Antibody Fv mutations against Immunity protein 53

This site on Immunity protein 53, a bacterial protein, poses a problem of mixed chemistry. Leucine, isoleucine and phenylalanine side chains lie among lysines, carboxylates, amides and exposed loop backbone. A binder has to cover the greasy parts while accommodating the polar groups right beside them.

Target sequence, possibly a single domain of the protein: MKNFQWLENWYESHHDGDWEHTYGIRIETIDNPGWKIEIDIAETKFENLEQIFCLIENNENDWHGIEIKNKKYTAVGDIKKLDFLIGKFRNIISTFSKKIIVAFEE

Starting antibody Fv: VH: QVQLQQSAAELARPGASVKMSCKASGYTLNIFLDHWIKQRPGQGLEWIGYIVMQFGVIEYNQKFRDKTTLTADKSSSTAYMQLSSLTSEDSAVYYCARMNLLNPAGTYWGQGTLVTVSA VL: QAVVTQESALTTSPGETVTLTCRSSTGAVTDENEANWVQEKPDHLFTGLIGGTRTRLPGVPARFSGSLIGDKAALTITGAQTEDEAIYFCALNYDGRLVFGGGTKLTVL

Computed backbone of the complex, before any changes:
Amino acid sequence: MKNFQWLENWYESHHDGDWEHTYGIRIETIDNPGWKIEIDIAETKFENLEQIFCLIENNENDWHGIEIKNKKYTAVGDIKKLDFLIGKFRNIISTFSKKIIVAFEE
Amino acid sequence: QVQLQQSAAELARPGASVKMSCKASGYTLNIFLDHWIKQRPGQGLEWIGYIVMQFGVIEYNQKFRDKTTLTADKSSSTAYMQLSSLTSEDSAVYYCARMNLLNPAGTYWGQGTLVTVSA
Amino acid sequence: QAVVTQESALTTSPGETVTLTCRSSTGAVTDENEANWVQEKPDHLFTGLIGGTRTRLPGVPARFSGSLIGDKAALTITGAQTEDEAIYFCALNYDGRLVFGGGTKLTVL
């Protein structure tokens, strides 16, 4: 579970005495069966990300969906997808932690 | 449906610069990577880099770092690529291709921009 | 430096099933490589087919499917049609960097 340990470290880096009292991470089972993960991104540099929910369904045992809305990363997937869904969040953090080269026209 | 419209063919002399565009149409709130890809006549495809215009994040292929400059105008959904110090090796068709960062389901391709460098 | 390798050419017939493969020089292809398949037709018309190893772009015919077979990514065309004659490229993702294969020319006779 390489991405789960990464998530532990990410949470450790973001607790400051205030954030963790209002925001957090929720992982739960869902009725499909499968997993749901919710990660608050409020007061992070990603807080204004938006992603329309899109279900990718290859078959009954291989599906997932990801949404970013209301300053929250919400992801769902089949029973084998927990580490995968964490990995998608890690991909966001990794992409937006890269050094920004001046990109915009004036 | 996402559609990518690229700017017209360019004819340029060695040592000049050209700037091409890739305009996306279709409404979306998704996070996209806009890749740029080079194809010389009779050759395969070379990845140049990408831009995430929502956040101004850029990654270059090291081979093209000194040749190319990627920029964007977020308000018009347009990505740009500038080629500098042109040589005959830069004569190619250049493509933009858009990929969803979180839910990849393939890529949407522009029609390409032909750049011809001649004396 | 990764090299991505594809068959240079394959021949099939209408109605047949054909499988194109995509190999990485760095080891087995996994879902982390997010194999991406694109079709090139004359004149330089590129159409995306598959991404994330197996997910079709909306509007792509169901006869196209993506998978991992052994240590390679694969594009399978089930019931090939004459309009499927084209060049097919795969691309593999290495930490955000794409590497394209050399392309496979598919002939449908």

All structures here are models, and every verdict on binding comes from computation rather than measurement. Residues are numbered sequentially along each chain, not by an antibody scheme. Binder residues are labelled heavy-chain or light-chain, and each trial builds on the best design so far.

Trial 1. Given heavy-chain Phe55Ile, the variant is expected to bind about as well as the starting design. In CDR-H2, phenylalanine rests against target Leu49 and Phe96, and isoleucine reaches the same pair. A branched aliphatic group apparently covers this hydrophobic patch as well as a plain ring does. The mutation is not kept.

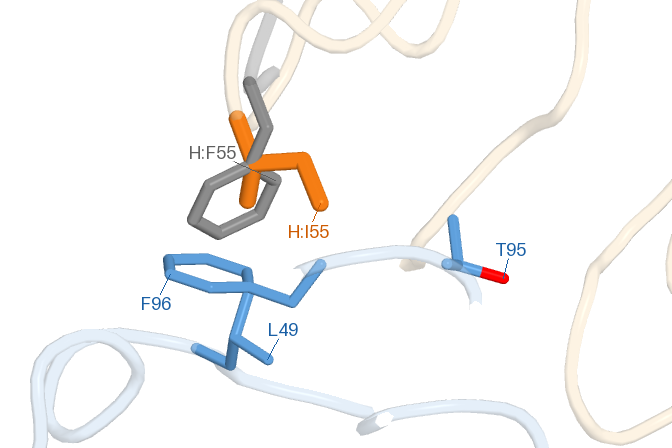
Heavy-chain Phe55Ile near target Leu49, Thr95 and Phe96, with the old side chain gray, the new one orange and target residues blue. Dashes in these pictures mark polar contacts in a single prediction; the text goes by what most predictions agree on, which may be fewer bonds.

Trial 2. With heavy-chain Asn30Arg + Tyr50Lys + Ile58Ser and light-chain Asp95Arg introduced, predicted affinity falls sharply. Beforehand, heavy-chain Asn30 hydrogen-bonds to target Gln51 and the Ile52 backbone, heavy-chain Tyr50 bonds to target Lys98, and heavy-chain Ile58 lies against target Ile101 and Val102. Light-chain Asp95 grazes the same lysine. The variant cannot be placed reliably, so its contacts are unknown. New positive charges near target Lys98 are a plausible cause, but no mutation is isolated. All are discarded.

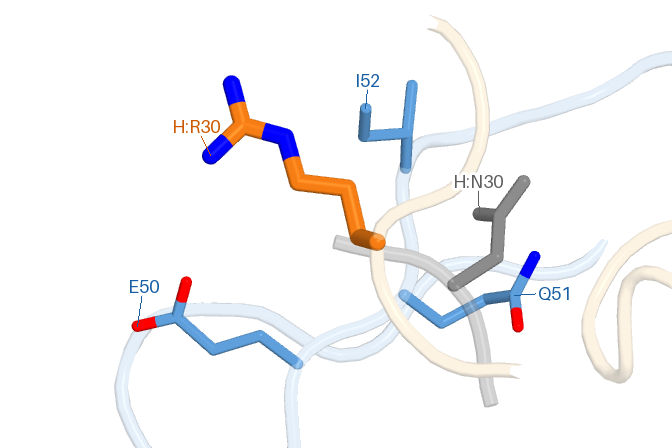
Heavy-chain Asn30Arg near target Glu50, Gln51 and Ile52, with the variant superposed on the earlier design's pose.

Trial 3. For light-chain Arg54Asp, the prediction is reduced binding. The CDR-L2 arginine leans on target Asn58, whereas aspartate gives up that contact and sits close to target Asp62. Repulsion between the carboxylates is the likely cost, and the starting design stands.

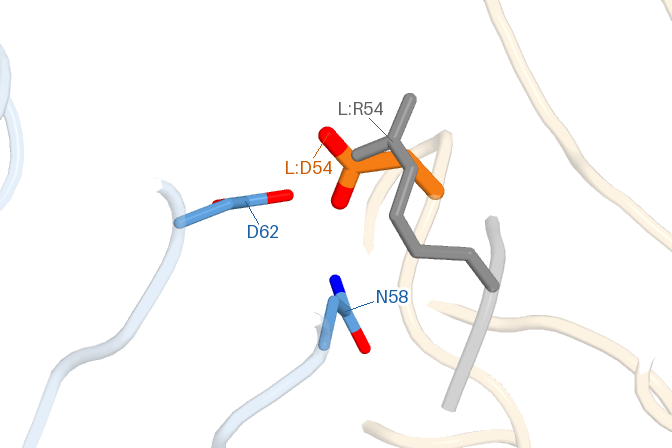
Light-chain Arg54Asp beside target Asn58 and Asp62.

Trial 4. What heavy-chain Phe55Tyr does to predicted binding is improve it greatly. The ring stays against target Leu49 and Phe96, and the added hydroxyl can now hydrogen-bond to the backbone of target Glu50. Tyrosine seems to suit a spot where a hydrophobic patch borders an exposed loop, since it serves both. In CDR-H3, heavy-chain Leu101 gains contact with target Ile92, while heavy-chain Leu102 loses its backbone bond to target Lys88. This variant becomes the best design so far.

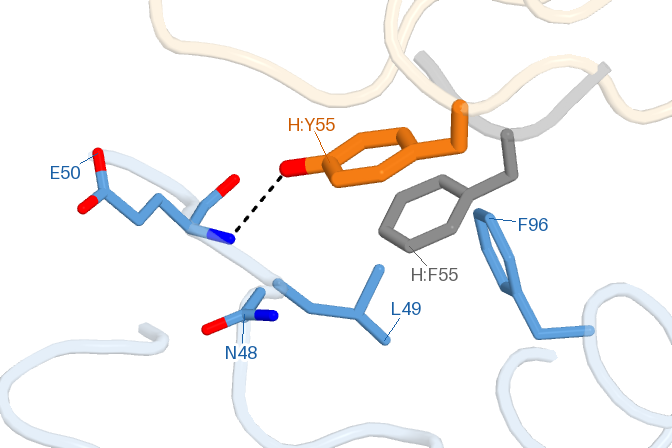
Heavy-chain Phe55Tyr among target Asn48, Leu49, Glu50 and Phe96.

Trial 5. The modelled grip of the heavy-chain Tyr50Arg + Ile58Phe variant loosens. Arginine replaces a hydrogen bond to target Lys98 with a positive charge close to that lysine. Phenylalanine, meanwhile, touches target Val102 where isoleucine touched Ile101. Charge repulsion is a reasonable explanation, though the shifted hydrophobic contact may also matter. Neither mutation is kept.

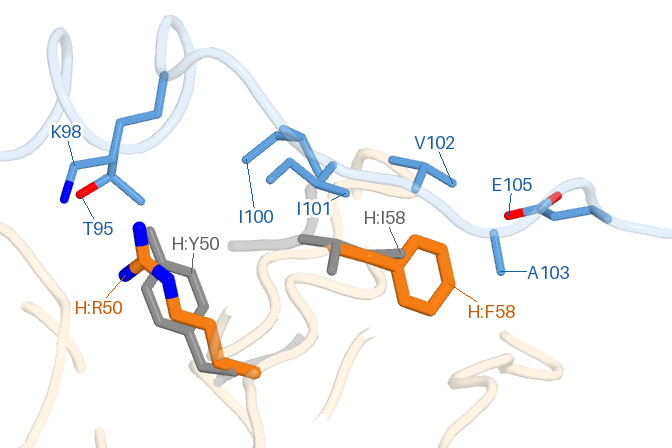
Heavy-chain Tyr50Arg + Ile58Phe, with target Lys98, Ile101 and Val102 among the residues drawn.

Trial 6. Given heavy-chain Ile31Leu and light-chain Asp31Tyr, the variant is expected to roughly equal the best design so far. In CDR-H1, leucine retains the backbone bond to target Gln51 and the contact with Phe96, but no longer reaches Leu49. In CDR-L1, aspartate only brushes target Phe84, and tyrosine finds no lasting partner. Small backbone bonds gained elsewhere may offset the lost packing. The pair is set aside.

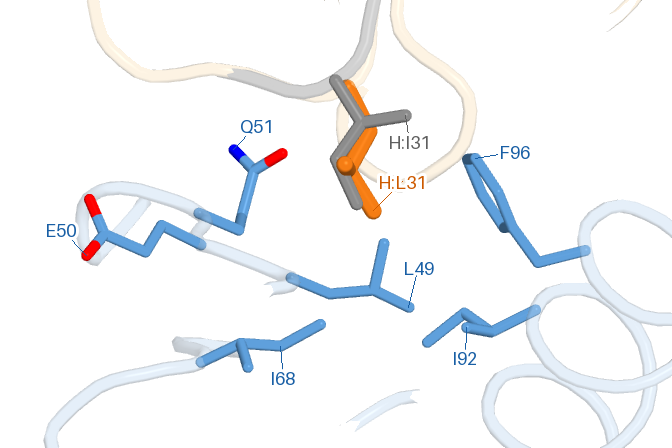
Heavy-chain Ile31Leu near target Leu49, Gln51, Ile92 and Phe96.

Trial 7. With heavy-chain Tyr27Arg + Asn30Thr introduced, predicted affinity holds steady. Position 27 has no stable contact with either side chain. Threonine gives up the asparagine's hydrogen bonds and only skims target Gln51 and Ile52, while heavy-chain Leu29 trades its packing against target Ile52 for a backbone bond to it. The asparagine's bonds therefore look replaceable. Neither change is retained.

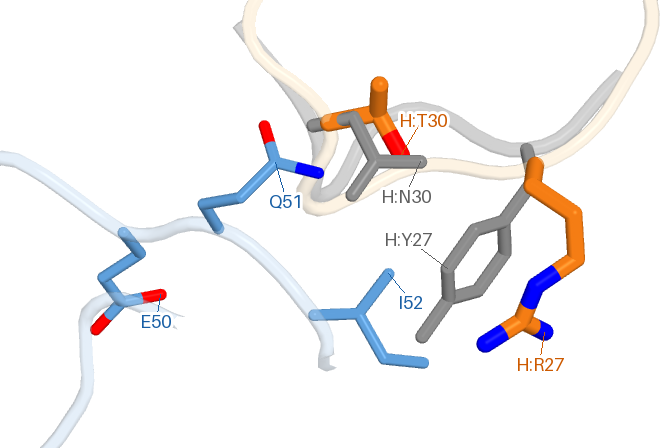
Heavy-chain Tyr27Arg + Asn30Thr, shown with target Glu50, Gln51 and Ile52.

Trial 8. For heavy-chain Leu29Phe + Tyr55Phe, the prediction is greatly reduced binding. Phenylalanine at 29 meets target Ile52, as leucine did. At 55 the ring still covers target Leu49 and Phe96 and adds Thr95, but the bond to the Glu50 backbone is gone. Heavy-chain Ile31 and Val57 also lose touch with target Phe96. The missing hydroxyl is the leading suspect, since this reverses trial 4, although a cost at 29 cannot be excluded. Both mutations are dropped.

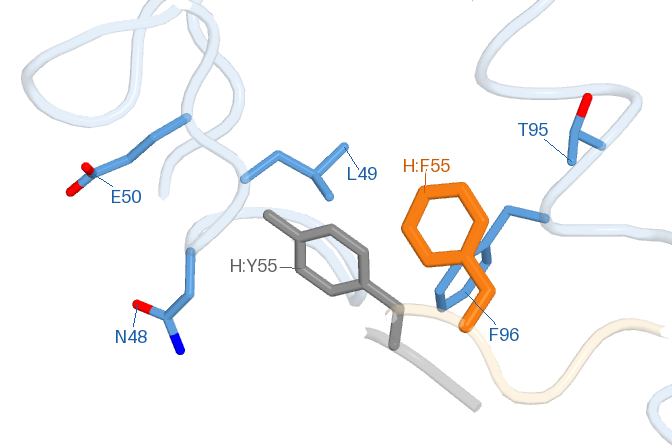
Heavy-chain Tyr55Phe near target Asn48, Leu49, Glu50, Thr95 and Phe96.

Trial 9. What light-chain Arg54Ser does to predicted binding is essentially nothing. In the current model, arginine contacts target Asn58 and forms a salt bridge with Asp62. Serine replaces these with a hydrogen bond to Asn58. Together with trial 3, this suggests that the position can do without a positive charge but dislikes a negative one. Arginine stays for now.

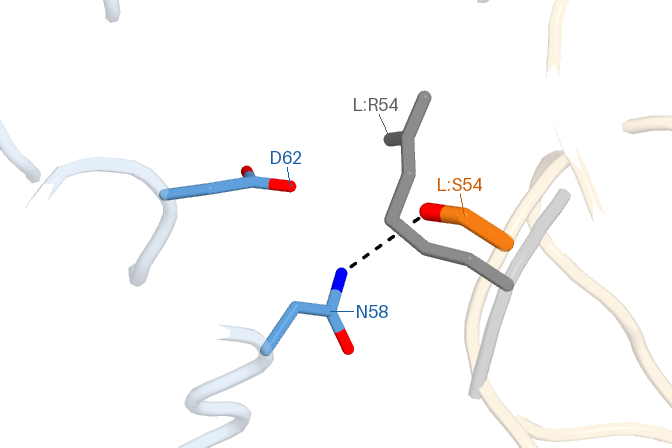
Light-chain Arg54Ser beside target Asn58 and Asp62.

Trial 10. The modelled grip of the variant with heavy-chain Val52Tyr and light-chain Arg54Gln loosens greatly. Tyrosine touches target Phe96, as valine did, but nearby heavy-chain Tyr55 loses its bond to the target Glu50 backbone. Glutamine keeps contact with target Asn58 and forfeits the Asp62 salt bridge. Because serine shed that bridge without apparent penalty, crowding by the new CDR-H2 ring seems the likelier cause, though it is not tested alone. Neither mutation is carried forward.

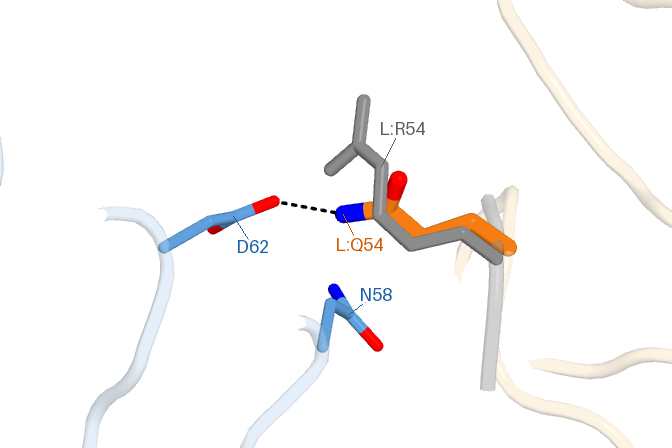
Light-chain Arg54Gln beside target Asn58 and Asp62.

Trial 11. Given heavy-chain Leu29Lys + Ala105Arg, the variant is expected to surpass the best design so far. Lysine preserves the leucine's contact with target Ile52. In CDR-H3, arginine reaches target Ile56, where alanine had no lasting contact, and heavy-chain Asn100 gains a hydrogen bond to target Gln51. Long charged side chains can lay their methylene groups against a hydrophobic residue while leaving the charge in water, which may be what helps. The credit cannot be divided, and both mutations are carried forward.

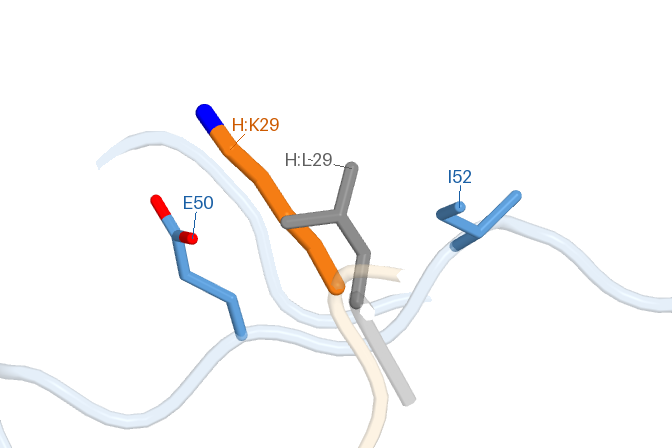
Heavy-chain Leu29Lys near target Glu50 and Ile52.

Trial 12. With heavy-chain Asn30Gly + Tyr55Phe introduced, predicted affinity falls steeply. Glycine loses the bonds to target Gln51 and Ile52 and hardly meets the loop. Phenylalanine keeps the hydrophobic contacts but cannot bond to the target backbone, which tyrosine does at Asn48 in this model. Heavy-chain Ile31 and Val52 also part from target Phe96. As in trial 8, a large loss accompanies removal of the hydroxyl, though the flexibility of glycine may contribute. The pair is rejected.

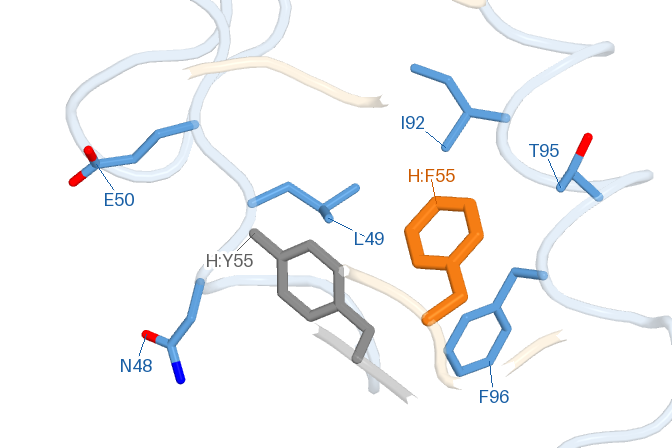
Heavy-chain Tyr55Phe with target Asn48, Leu49, Glu50 and Phe96 among its surroundings.

Trial 13. For heavy-chain Ile58Val + Leu101Val, the prediction is reduced binding. Each mutation removes a carbon from a hydrophobic contact. Valine at 58 no longer rests on target Ile101, and valine at 101 only grazes target Ile92, which leucine packed against. The shorter side chains probably fail to span the gap, though their separate costs are unknown. Neither is kept.

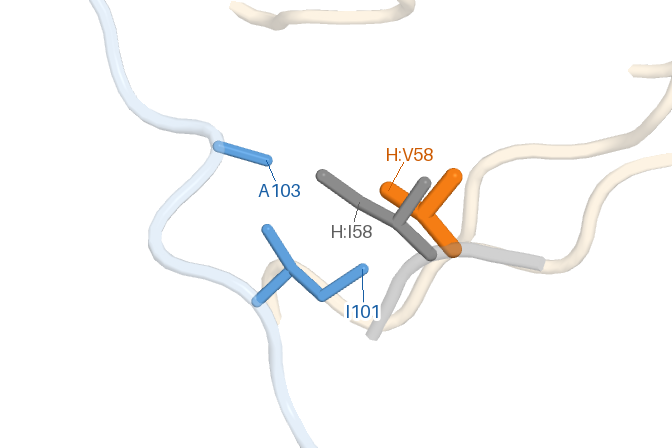
Heavy-chain Ile58Val near target Ile101 and Ala103.

Trial 14. What heavy-chain Asn30Val + Leu102Thr does to predicted binding is reduce it. Valine lies against target Gln51 and Ile52 without hydrogen bonds. Leucine at 102 nestles among target Gln51, Ile66, Ile68, Lys88 and Ile92; threonine bonds to Gln51 but loses Ile68 and Lys88. Heavy-chain Asn100 also loses its bond to target Gln51. A small polar side chain probably underfills this largely hydrophobic pocket, although the valine may share the blame. Both are discarded.

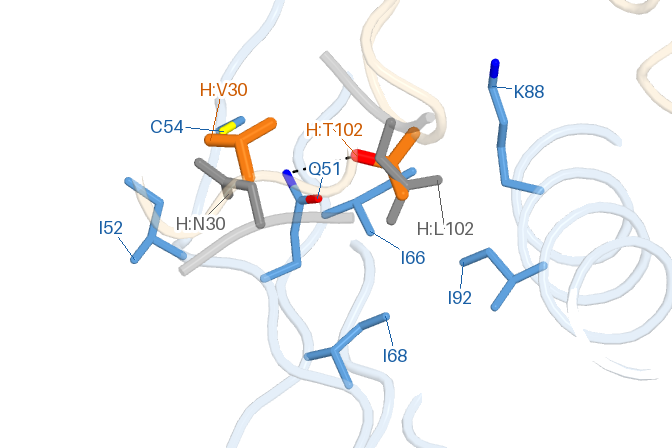
Heavy-chain Asn30Val + Leu102Thr among target Gln51, Ile52, Ile66, Ile68, Lys88 and Ile92.

Trial 15. The modelled grip of the heavy-chain Asn30Ile variant neither tightens nor loosens. Isoleucine exchanges the hydrogen bonds to target Gln51 and Ile52 for packing against Ile52 and Cys54. Hydrophobic contact can apparently stand in for polar contact here, which makes position 102 the stronger suspect in trial 14. The mutation is not adopted.

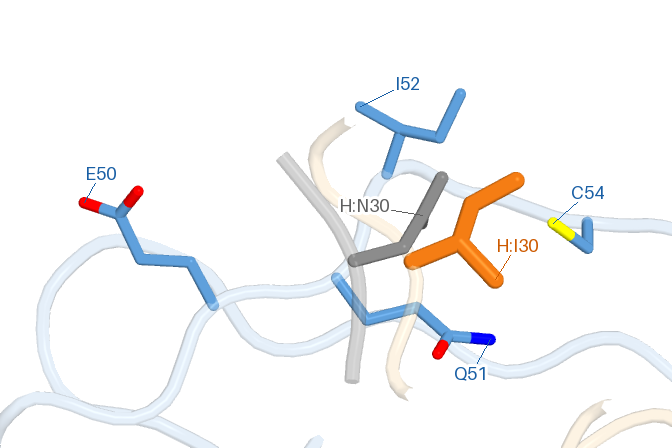
Heavy-chain Asn30Ile near target Glu50, Gln51, Ile52 and Cys54.

Trial 16. Given heavy-chain Met99Leu, the variant is expected to match the best design so far. Neither side chain makes a lasting target contact from this CDR-H3 position, so a conservative swap presumably has little to alter. Light-chain Asp31 picks up contact with target Phe84 to no evident effect. Methionine stays.

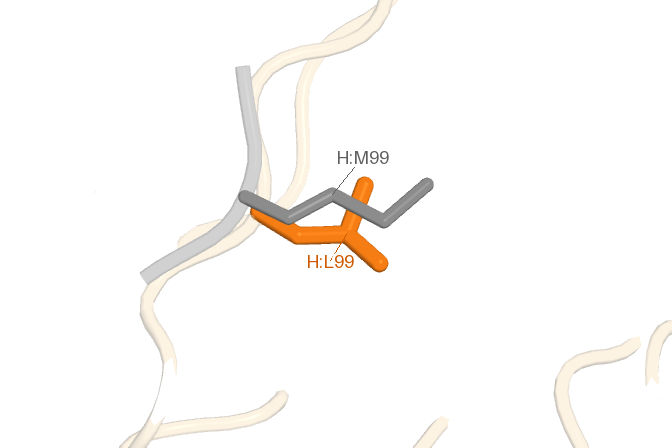
Heavy-chain Met99Leu, with no target residue near enough to be drawn.

Trial 17. With heavy-chain Asn30Asp + Gly106Ala and light-chain Arg54Ser + Gly96Asn introduced, predicted affinity rises. Aspartate preserves the bonds to target Gln51 and Ile52, and position 106 remains out of contact. Serine again bonds to target Asn58 at the expense of the Asp62 salt bridge. In CDR-L3, glycine only skimmed target Lys98, whereas asparagine hydrogen-bonds to target Asn91 and Thr95, and neighbouring light-chain Asp95 gains a bond to target Asn91. These new bonds to the helix are a plausible source of the gain, but no variant isolates them. All four mutations are carried forward.

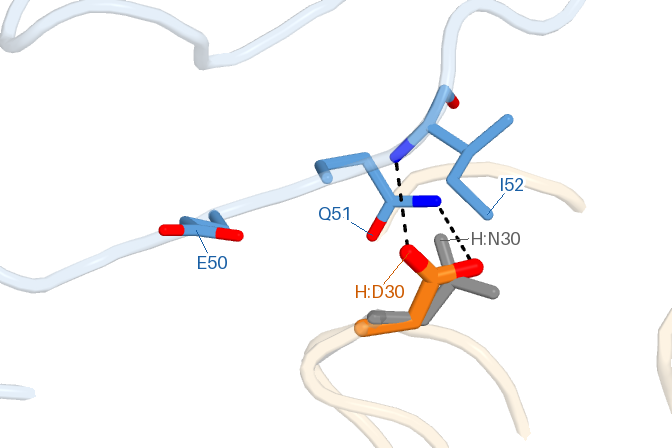
Heavy-chain Asn30Asp near target Glu50, Gln51 and Ile52.

Trial 18. For heavy-chain Leu101Tyr, the prediction is greatly reduced binding. Tyrosine keeps the contact with target Ile92, adds one with Asn91, and hydrogen-bonds to both. Elsewhere, however, heavy-chain Tyr50 loses its bond to target Lys98, heavy-chain Ile58 leaves target Ile101, and heavy-chain Leu102 leaves target Ile68. The larger ring probably pushes the binder out of position, costing more than its own bonds return. Leucine stays.

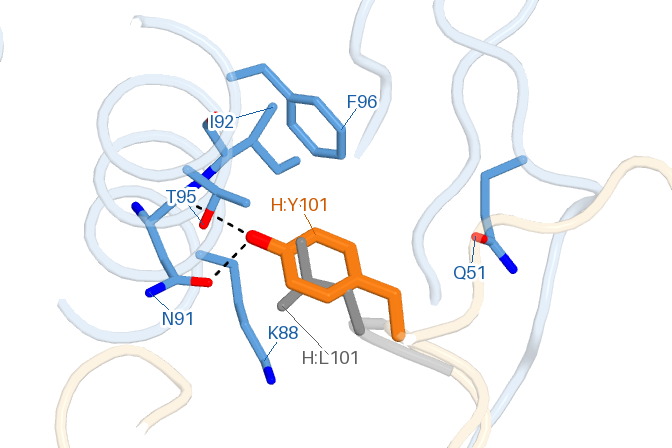
Heavy-chain Leu101Tyr among target Gln51, Lys88, Asn91, Ile92, Thr95 and Phe96.

The best design overall comes from trial 17. It carries heavy-chain Leu29Lys + Asn30Asp + Phe55Tyr + Ala105Arg + Gly106Ala and light-chain Arg54Ser + Gly96Asn. It is predicted to bind far better than the starting design, and its interface is modelled with confidence.

Final design: VH: QVQLQQSAAELARPGASVKMSCKASGYTKDIFLDHWIKQRPGQGLEWIGYIVMQYGVIEYNQKFRDKTTLTADKSSSTAYMQLSSLTSEDSAVYYCARMNLLNPRATYWGQGTLVTVSA VL: QAVVTQESALTTSPGETVTLTCRSSTGAVTDENEANWVQEKPDHLFTGLIGGTSTRLPGVPARFSGSLIGDKAALTITGAQTEDEAIYFCALNYDNRLVFGGGTKLTVL

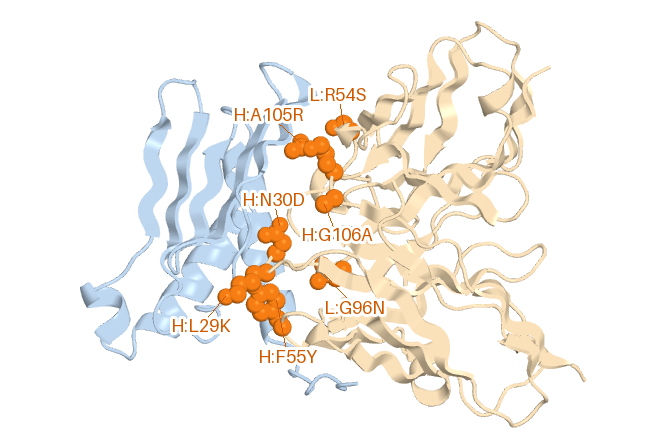
The whole final complex, with the target pale blue, the binder pale orange and side chains that differ from the start as orange spheres.

The predictions favor closely fitted hydrophobic side chains with polar groups at their edges. The clearest preference is tyrosine at heavy-chain 55, covering target Leu49 and Phe96 while bonding to the adjacent loop backbone. Leucine is favored at heavy-chain 101, against target Ile92. On the weaker evidence of combined mutations, the models also favor leucine at heavy-chain 102 in the pocket by target Ile66 and Ile68, a compact valine at heavy-chain 52 against target Phe96, and isoleucine at heavy-chain 58 against target Ile101.

Around this core, the favored design has long charged side chains at heavy-chain 29 and 105, tyrosine at heavy-chain 50 bonded to target Lys98, and asparagine at light-chain 96 bonded to target Asn91 and Thr95. Heavy-chain 30 accepts polar or aliphatic residues, and light-chain 54 accepts arginine or serine. Salt bridges from heavy-chain Glu59 to target Lys98, and from light-chain Glu32 and Glu34 to target Lys2 and Lys88, remain untested, as do the heavy-chain framework contacts with the target's C-terminal tail.

The predictions argue against removing the hydroxyl at heavy-chain 55, putting a carboxylate beside target Asp62, or placing tyrosine at heavy-chain 101. More tentatively, they disfavor positive charge near target Lys98, extra bulk at heavy-chain 52, and shorter side chains at heavy-chain 58, 101 and 102.